A helical minibinder against a MurR/RpiR family regulator

The surface covered by the binder, on a MurR/RpiR family transcriptional regulator from Aerococcus, ran from a polar patch across a methionine-bearing helix to a largely hydrophobic stretch near the C-terminus, with lysines and arginines along the way. Nothing described here was measured: all structures and outcomes were computed.

Target sequence: MLLERLERKEGFTNSERQIADYILKNPTKIQNLTATELGSNSYTSKATVLRLCQKLDLSGYSDLRMTLIKEISEKDRLNQRRNGIYIIRIGGRKSERLKKCVMNIL

Starting three-helix binder: SSSEEEEEEDEDYEFLKKIFEGLLDQLKKLAKPSPETVSEFREIFKESGSFEEHVHILLVLYNLILYFKENQ

The two are predicted to dock like this:
């Protein structure tokens, strides 16, 4: 959904297109950029980034970053789907502490 | 500026923390985890340092919630 809207750029201004193109070219970098940094890197502004978030019906830049991570993770999950095991794979970037918590609940 | 970036990071944390607490409350109702397990989830979230790490913890909680909803 978000990735498709960024690709289509329907109703985007030129500045918003610049931000969308930067995100699509750099999806892993954007996950770790602040709104200020994204604005600078796309030759726009923090204010333009926030306006794009509103146009995309997101509550702010944190929502944009979270939604991107979620959609990328969902794409990876569909390509590597294994019922029940997916929960552990999503948490695999963290310590064994997180894995133990999951196991204690399951 | 450096101060502006710190404010954005604090806003990110508070945004994700709010979602984390909501998901954890849902999980408590569905799975009834031990108080020790709930505390450990909070400690892990508090100790994590990056936006990406926090989001991954949220996705873990979200998928646990889905698992327990499917198996009730």
């Amino acid at each position: 959904m978000l990735l498709e809207r960024l690709e289509r750029k329907e109703g985007f201004t030129n500045s918003e297109r610049q931000i969308a193109d930067y995100i699509l070219k750099n999806p892993t970098k954007i996950q770790n950029l602040t709104a200020t940094e994204l604005g600078s890197n796309s030759y726009t502004s923090k204010a333009t980034v926030l306006r794009l978030c509103q146009k995309l019906d997101l509550s702010g830049y944190s929502d944009l970053r979270m939604t991107l991570i979620k959609e990328i993770s969902e794409k990876d999950r569909l390509n590597q789907r294994r019922n029940g095991i997916y929960i552990i794979r999503i948490g695999g970037r963290k310590s064994e502490r997180l894995k133990k918590c999951v196991m204690n609940i399951l | 500026s450096s101060s502006e970036e710190e404010e954005e990071e604090d806003e990110d944390y508070e945004f994700l923390k709010k979602i984390f607490e909501g998901l954890l409350d849902q999980l408590k109702k569905l799975a009834k985890p031990s108080p020790e397990t709930v505390s450990e989830f909070r400690e892990i979230f508090k100790e994590s340092g990056s936006f990406e790490e926090h989001v991954h913890i949220l996705l873990v909680l979200y998928n646990l919630i889905l698992y327990f909803k499917e198996n009730q």

Each variant was built on the reference, the best design up to that point, and compared with it.

The first substitution, V60S, replaced a third-helix valine that lay against target I90 and L98. The variant was a better predicted binder and became the reference. Serine kept only the L98 contact, while binder E47 and E53 engaged target K94. The smaller side chain may have let neighboring groups settle differently.

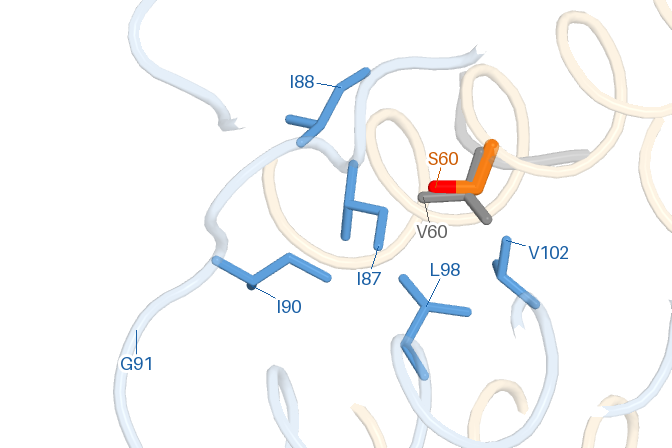
V60S near target I90 and L98, with the old side chain gray, the new one orange and target residues blue. The close-ups each come from a single predicted structure, whose polar contacts are dashed; a bond that most other predictions lack is treated as absent in the text.

E11L, F15T and H56F came together. Binder E11 had grazed target S62, F15 had covered target S62, D63 and M66, and H56 had met target I88 and I90. The result was a much poorer predicted binder, with no reliable placement on the target. Loss of the F15 ring was a plausible cause, though not an isolated one.

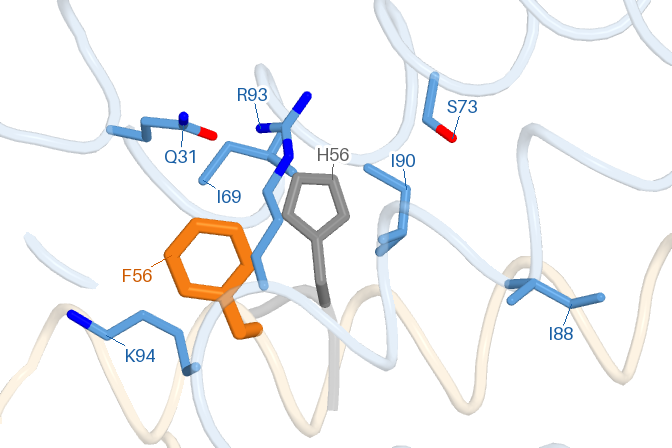
H56F among target I88, I90, R93 and K94.

F15S alone changed that same first-helix phenylalanine over target S62, D63 and M66. It too made a much poorer predicted binder that could not be docked with confidence. A small hydroxyl side chain presumably could not replace the broad nonpolar face laid against the methionine.

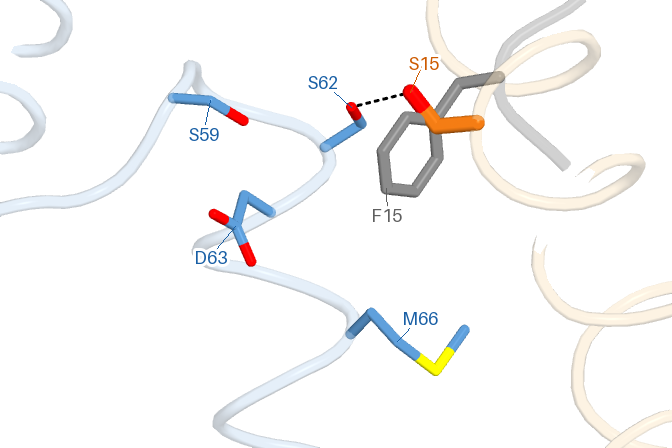
F15S beside target S62, D63 and M66.

The next variant combined S2L, E8Q and N63D. Binder S2 had no lasting contact, E8 hydrogen-bonded to target A35 and T36 and paired with K46, and binder N63 brushed target I85 and Y86. A better predicted binder emerged, and all three substitutions were kept. L2 stayed free, Q8 rested on target T34 and Y61, and the new aspartate formed salt bridges with target R77 and R89. A carboxylate between two arginines was an attractive explanation, although its share could not be separated.

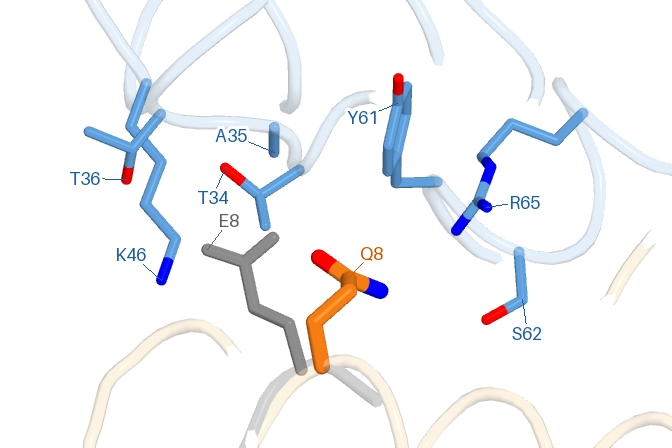
E8Q with target T34, A35, T36, K46 and Y61.

Q8R then altered the glutamine lying on target T34 and Y61. The predicted binder was much poorer. Arginine retained T34 but lost Y61 and approached target R65, suggesting a repulsion that neither glutamate nor glutamine had faced.

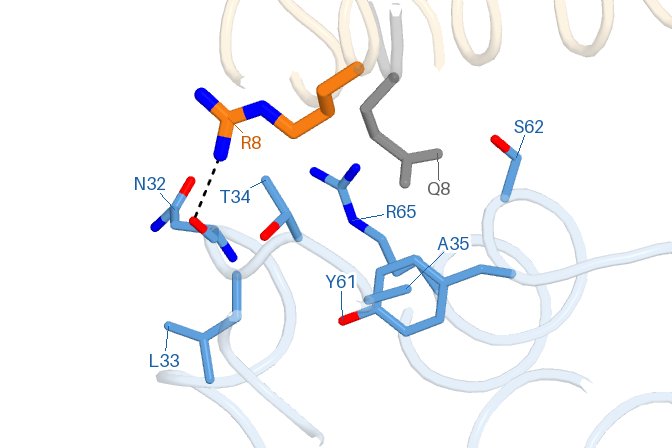
Q8R near target T34, Y61 and R65.

F51H, I57L and N71D all fell in the third helix. Binder F51 had spanned target S62, R65, M66 and I69, I57 had skimmed target L98, and N71 had no regular partner. This was a much poorer predicted binder, and its position was uncertain. Histidine, smaller and more polar, may have served badly on the nonpolar patch around M66 and I69.

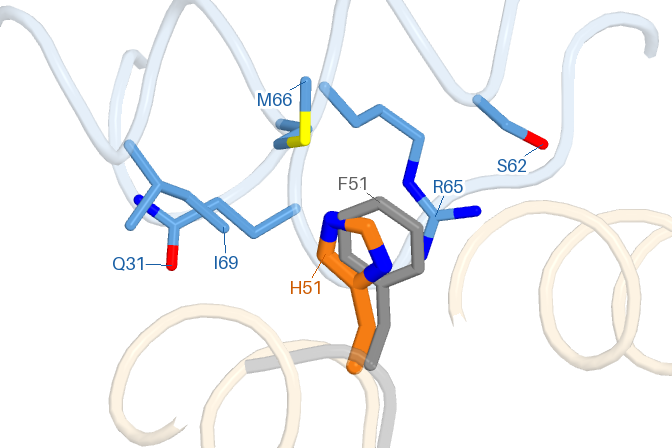
F51H, superimposed on the reference pose, with target S62, R65, M66 and I69.

E4N and E40F removed two binder carboxylates, one hydrogen-bonded to target T36, the other paired with target R97 and resting on C101. Together they gave a much poorer predicted binder with no dependable binding geometry. Phenylalanine could not replace the salt bridge, but the shortened side chain at position 4 may also have mattered.

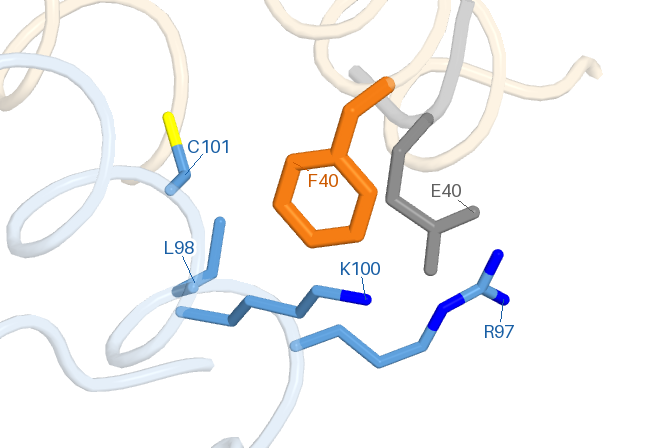
E40F beside target R97 and C101.

In L59A with E70Q, the binder leucine had leaned on target K70 and R89, while the glutamate had no stable contact. The pair produced a much poorer predicted binder. Alanine only just reached target I88, Q70 remained unengaged, and several neighboring contacts shifted. Leucine had probably filled space against the aliphatic stems of the two basic residues.

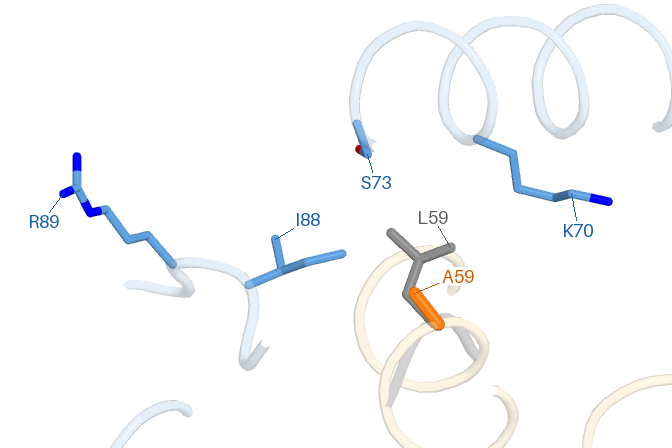
L59A near target K70, I88 and R89.

F41L, F51T and H56N replaced three rings. Binder F41 had sat on target L98, C101 and I105, F51 on the M66 patch, and H56 against target G91 and G92. Again the predicted binder was much poorer, and no convincing complex formed. Shrinking side chains on both hydrophobic patches at once probably removed too much buried surface.

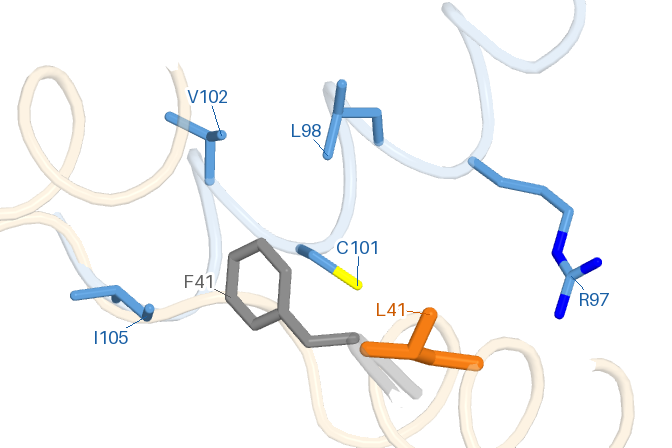
F41L, overlaid on the reference pose, with target L98, C101 and I105.

E11L returned alongside P33K and E47D. Binder E11 lay at the edge of target S62, the loop residue P33 touched target I105, and E47 paired with target R97. The combination was a much poorer predicted binder without a well-defined pose. Aspartate may have been too short for the salt bridge, or lysine unsuited to the loop; neither was tested alone.

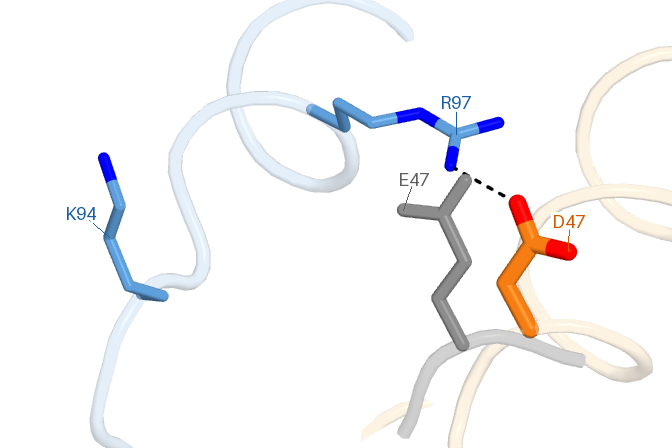
E47D near target K94 and R97.

P33A, Y62I and D63P changed the binder proline on target I105, the tyrosine on target K70 and the aspartate held by target R77 and R89. These made a poorer predicted binder. A33 still reached I105, but I62 and P63 lost touch with the target. Besides removing the charge pairs, proline may have disturbed the third helix, since it lacks a backbone amide hydrogen.

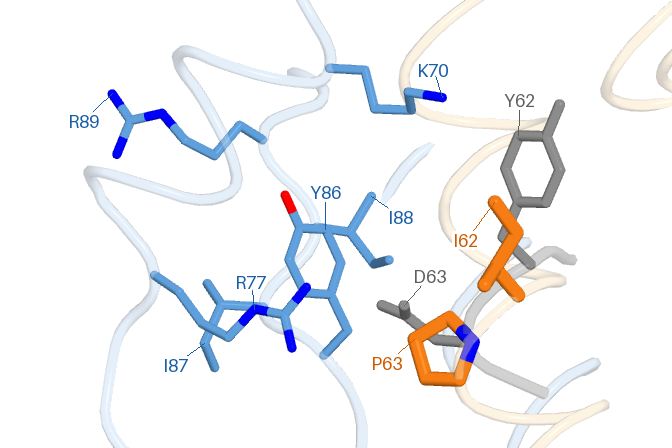
D63P and Y62I with target K70, R77 and R89.

E14P, L58I and L59M followed. Binder E14 had no persistent contact, L58 lightly touched target M66, and L59 lay on target K70 and R89. The variant proved a poorer predicted binder. I58 met M66 and M59 met target I69 and R89, but binder I19, F51 and V55 all lost M66. Proline in the first helix, or the branched isoleucine, may have upset that cluster.

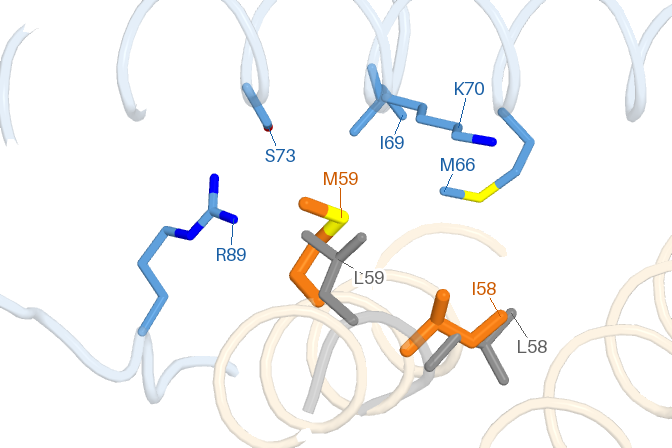
L59M and L58I near target M66, I69, K70 and R89.

D12Y and E52Y introduced two tyrosines. Binder D12 had hydrogen-bonded to target S62 and paired with R65, whereas E52 had only fringe contact with target Q31 and I69. A much poorer predicted binder resulted, with no trustworthy orientation. A bulky neutral ring likely fitted badly where a short carboxylate had served two polar partners.

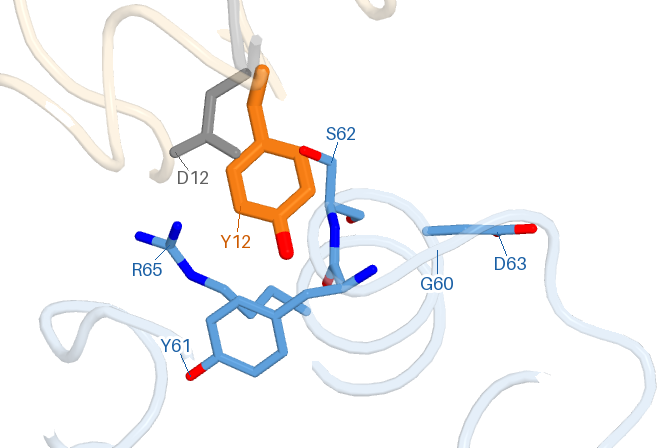
D12Y, placed on the reference pose, beside target S62 and R65.

E4L and E11G replaced the binder glutamate bonded to target T36 and the one bordering target S62. This variant was also a much poorer predicted binder. Neither new residue held a contact, and binder Q8 lost target T34 while D12 lost its salt bridge to target R65. The missing hydrogen bond and a helix-weakening glycine could each have loosened the first helix.

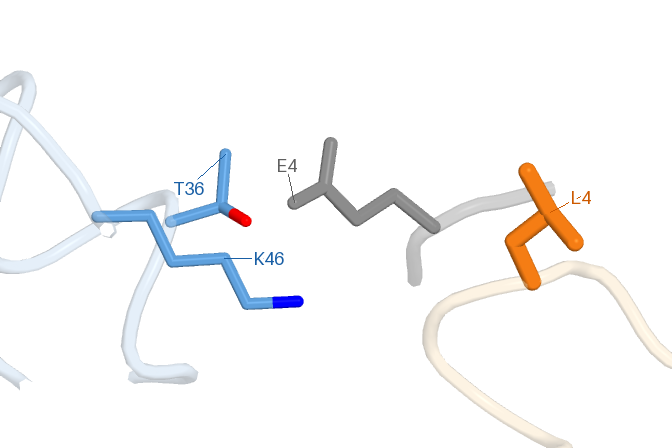
E4L near target T36 and K46.

E5R was paired with L66R. Binder E5 had sat close to the like-charged target E37, and L66 had made slight contact with target Y86. The outcome was a better predicted binder, which took over as the reference. R5 formed a salt bridge with E37, hydrogen-bonded to the backbone of target N32 and lay on T34; binder Q8 gained a hydrogen bond to the target A35 backbone. Turning repulsion into attraction was the likelier benefit, since binder R66 ended up near another positive charge, target R77.

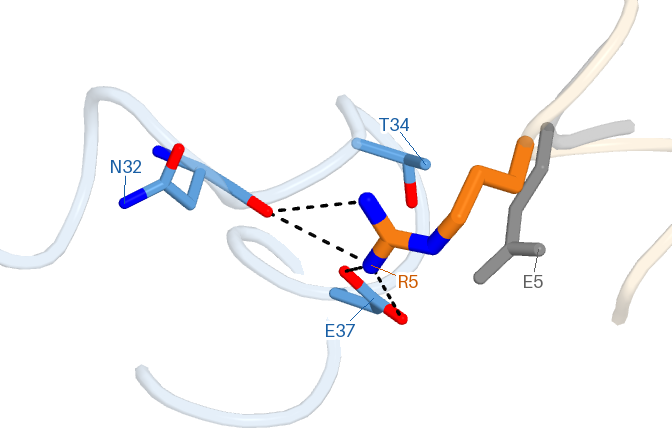
E5R with target N32, T34 and E37.

L59M was next tried alone, on a leucine that now touched only target K70. As a predicted binder it was about equal to the reference and was not retained. Methionine kept K70 and added target S73, so a long nonpolar side chain apparently sufficed. This suggested that its companions had caused the earlier decline, although the reference had since changed.

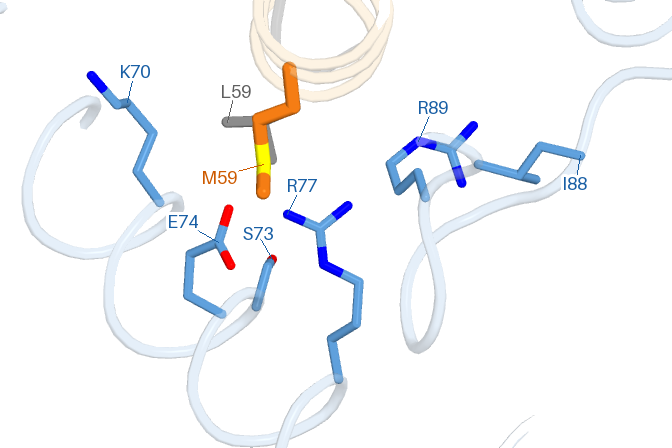
L59M beside target K70 and S73.

G22E, H56S and S60T involved a binder glycine without target contact, the histidine on target I88 and I90, and the serine on target L98. The variant was neither a better nor a poorer predicted binder to any clear degree, and the reference stood. E22 stayed free, S56 kept I88, and T60 kept L98 while hydrogen-bonding to the target Y86 backbone. Position 56 seemed not to need a ring, though gains and losses may have cancelled.

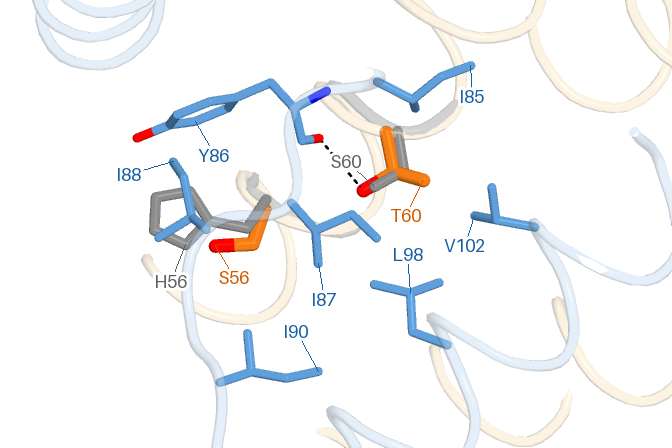
S60T and H56S among target Y86, I88, I90 and L98.

D12S, T37V and Y67R changed the binder aspartate at target S62 and R65, the threonine on target I105, and the tyrosine on target I85 and L106. They yielded a much poorer predicted binder. S12 hydrogen-bonded to both partners but lacked the charge, V37 added target C101 and N104, and R67 lost I85. The valine's extra contacts apparently could not offset the lost salt bridge and aromatic packing.

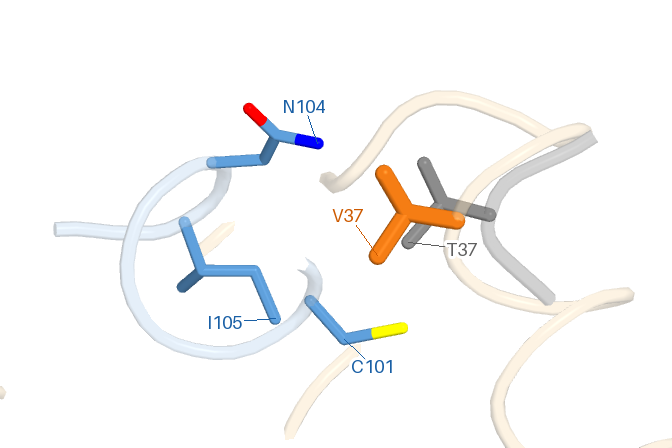
T37V with target C101, N104 and I105.

The best design overall carried S2L, E5R, E8Q, V60S, N63D and L66R. It was a far better predicted binder than the starting design, with a confidently modelled interface.

Final sequence: SLSEREEQEDEDYEFLKKIFEGLLDQLKKLAKPSPETVSEFREIFKESGSFEEHVHILLSLYDLIRYFKENQ

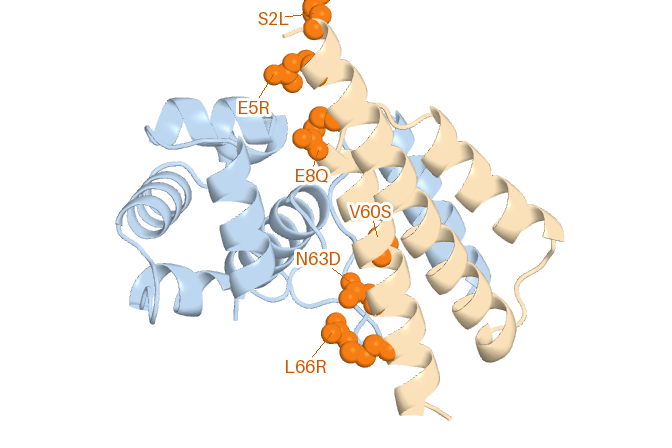
The final complex, with the target pale blue, the binder pale orange and the substituted side chains as orange spheres.

The predictions favored a binder that covered both hydrophobic patches: F15 and F51, supported by L16, I19 and V55, around target M66, and F41, L64, Y67 and F68 along the stretch from target L98 to L106. Among these, only F15 was tested singly. Binder position 59 suited leucine or methionine against target K70, and position 60 a small hydroxyl residue.

Around this core, the predictions favored complementary charge: binder R5 facing target E37, D12 facing target R65, E40 and E47 facing target R97, and the binder's D63 facing target R77. The best design also kept E4 by target T36 and a neutral glutamine at position 8. The things to avoid were a small polar residue at 15 and arginine at 8 and, on the weaker evidence of combined substitutions, trimming the other core side chains, removing the paired carboxylates, or putting proline or glycine into the contacting helices.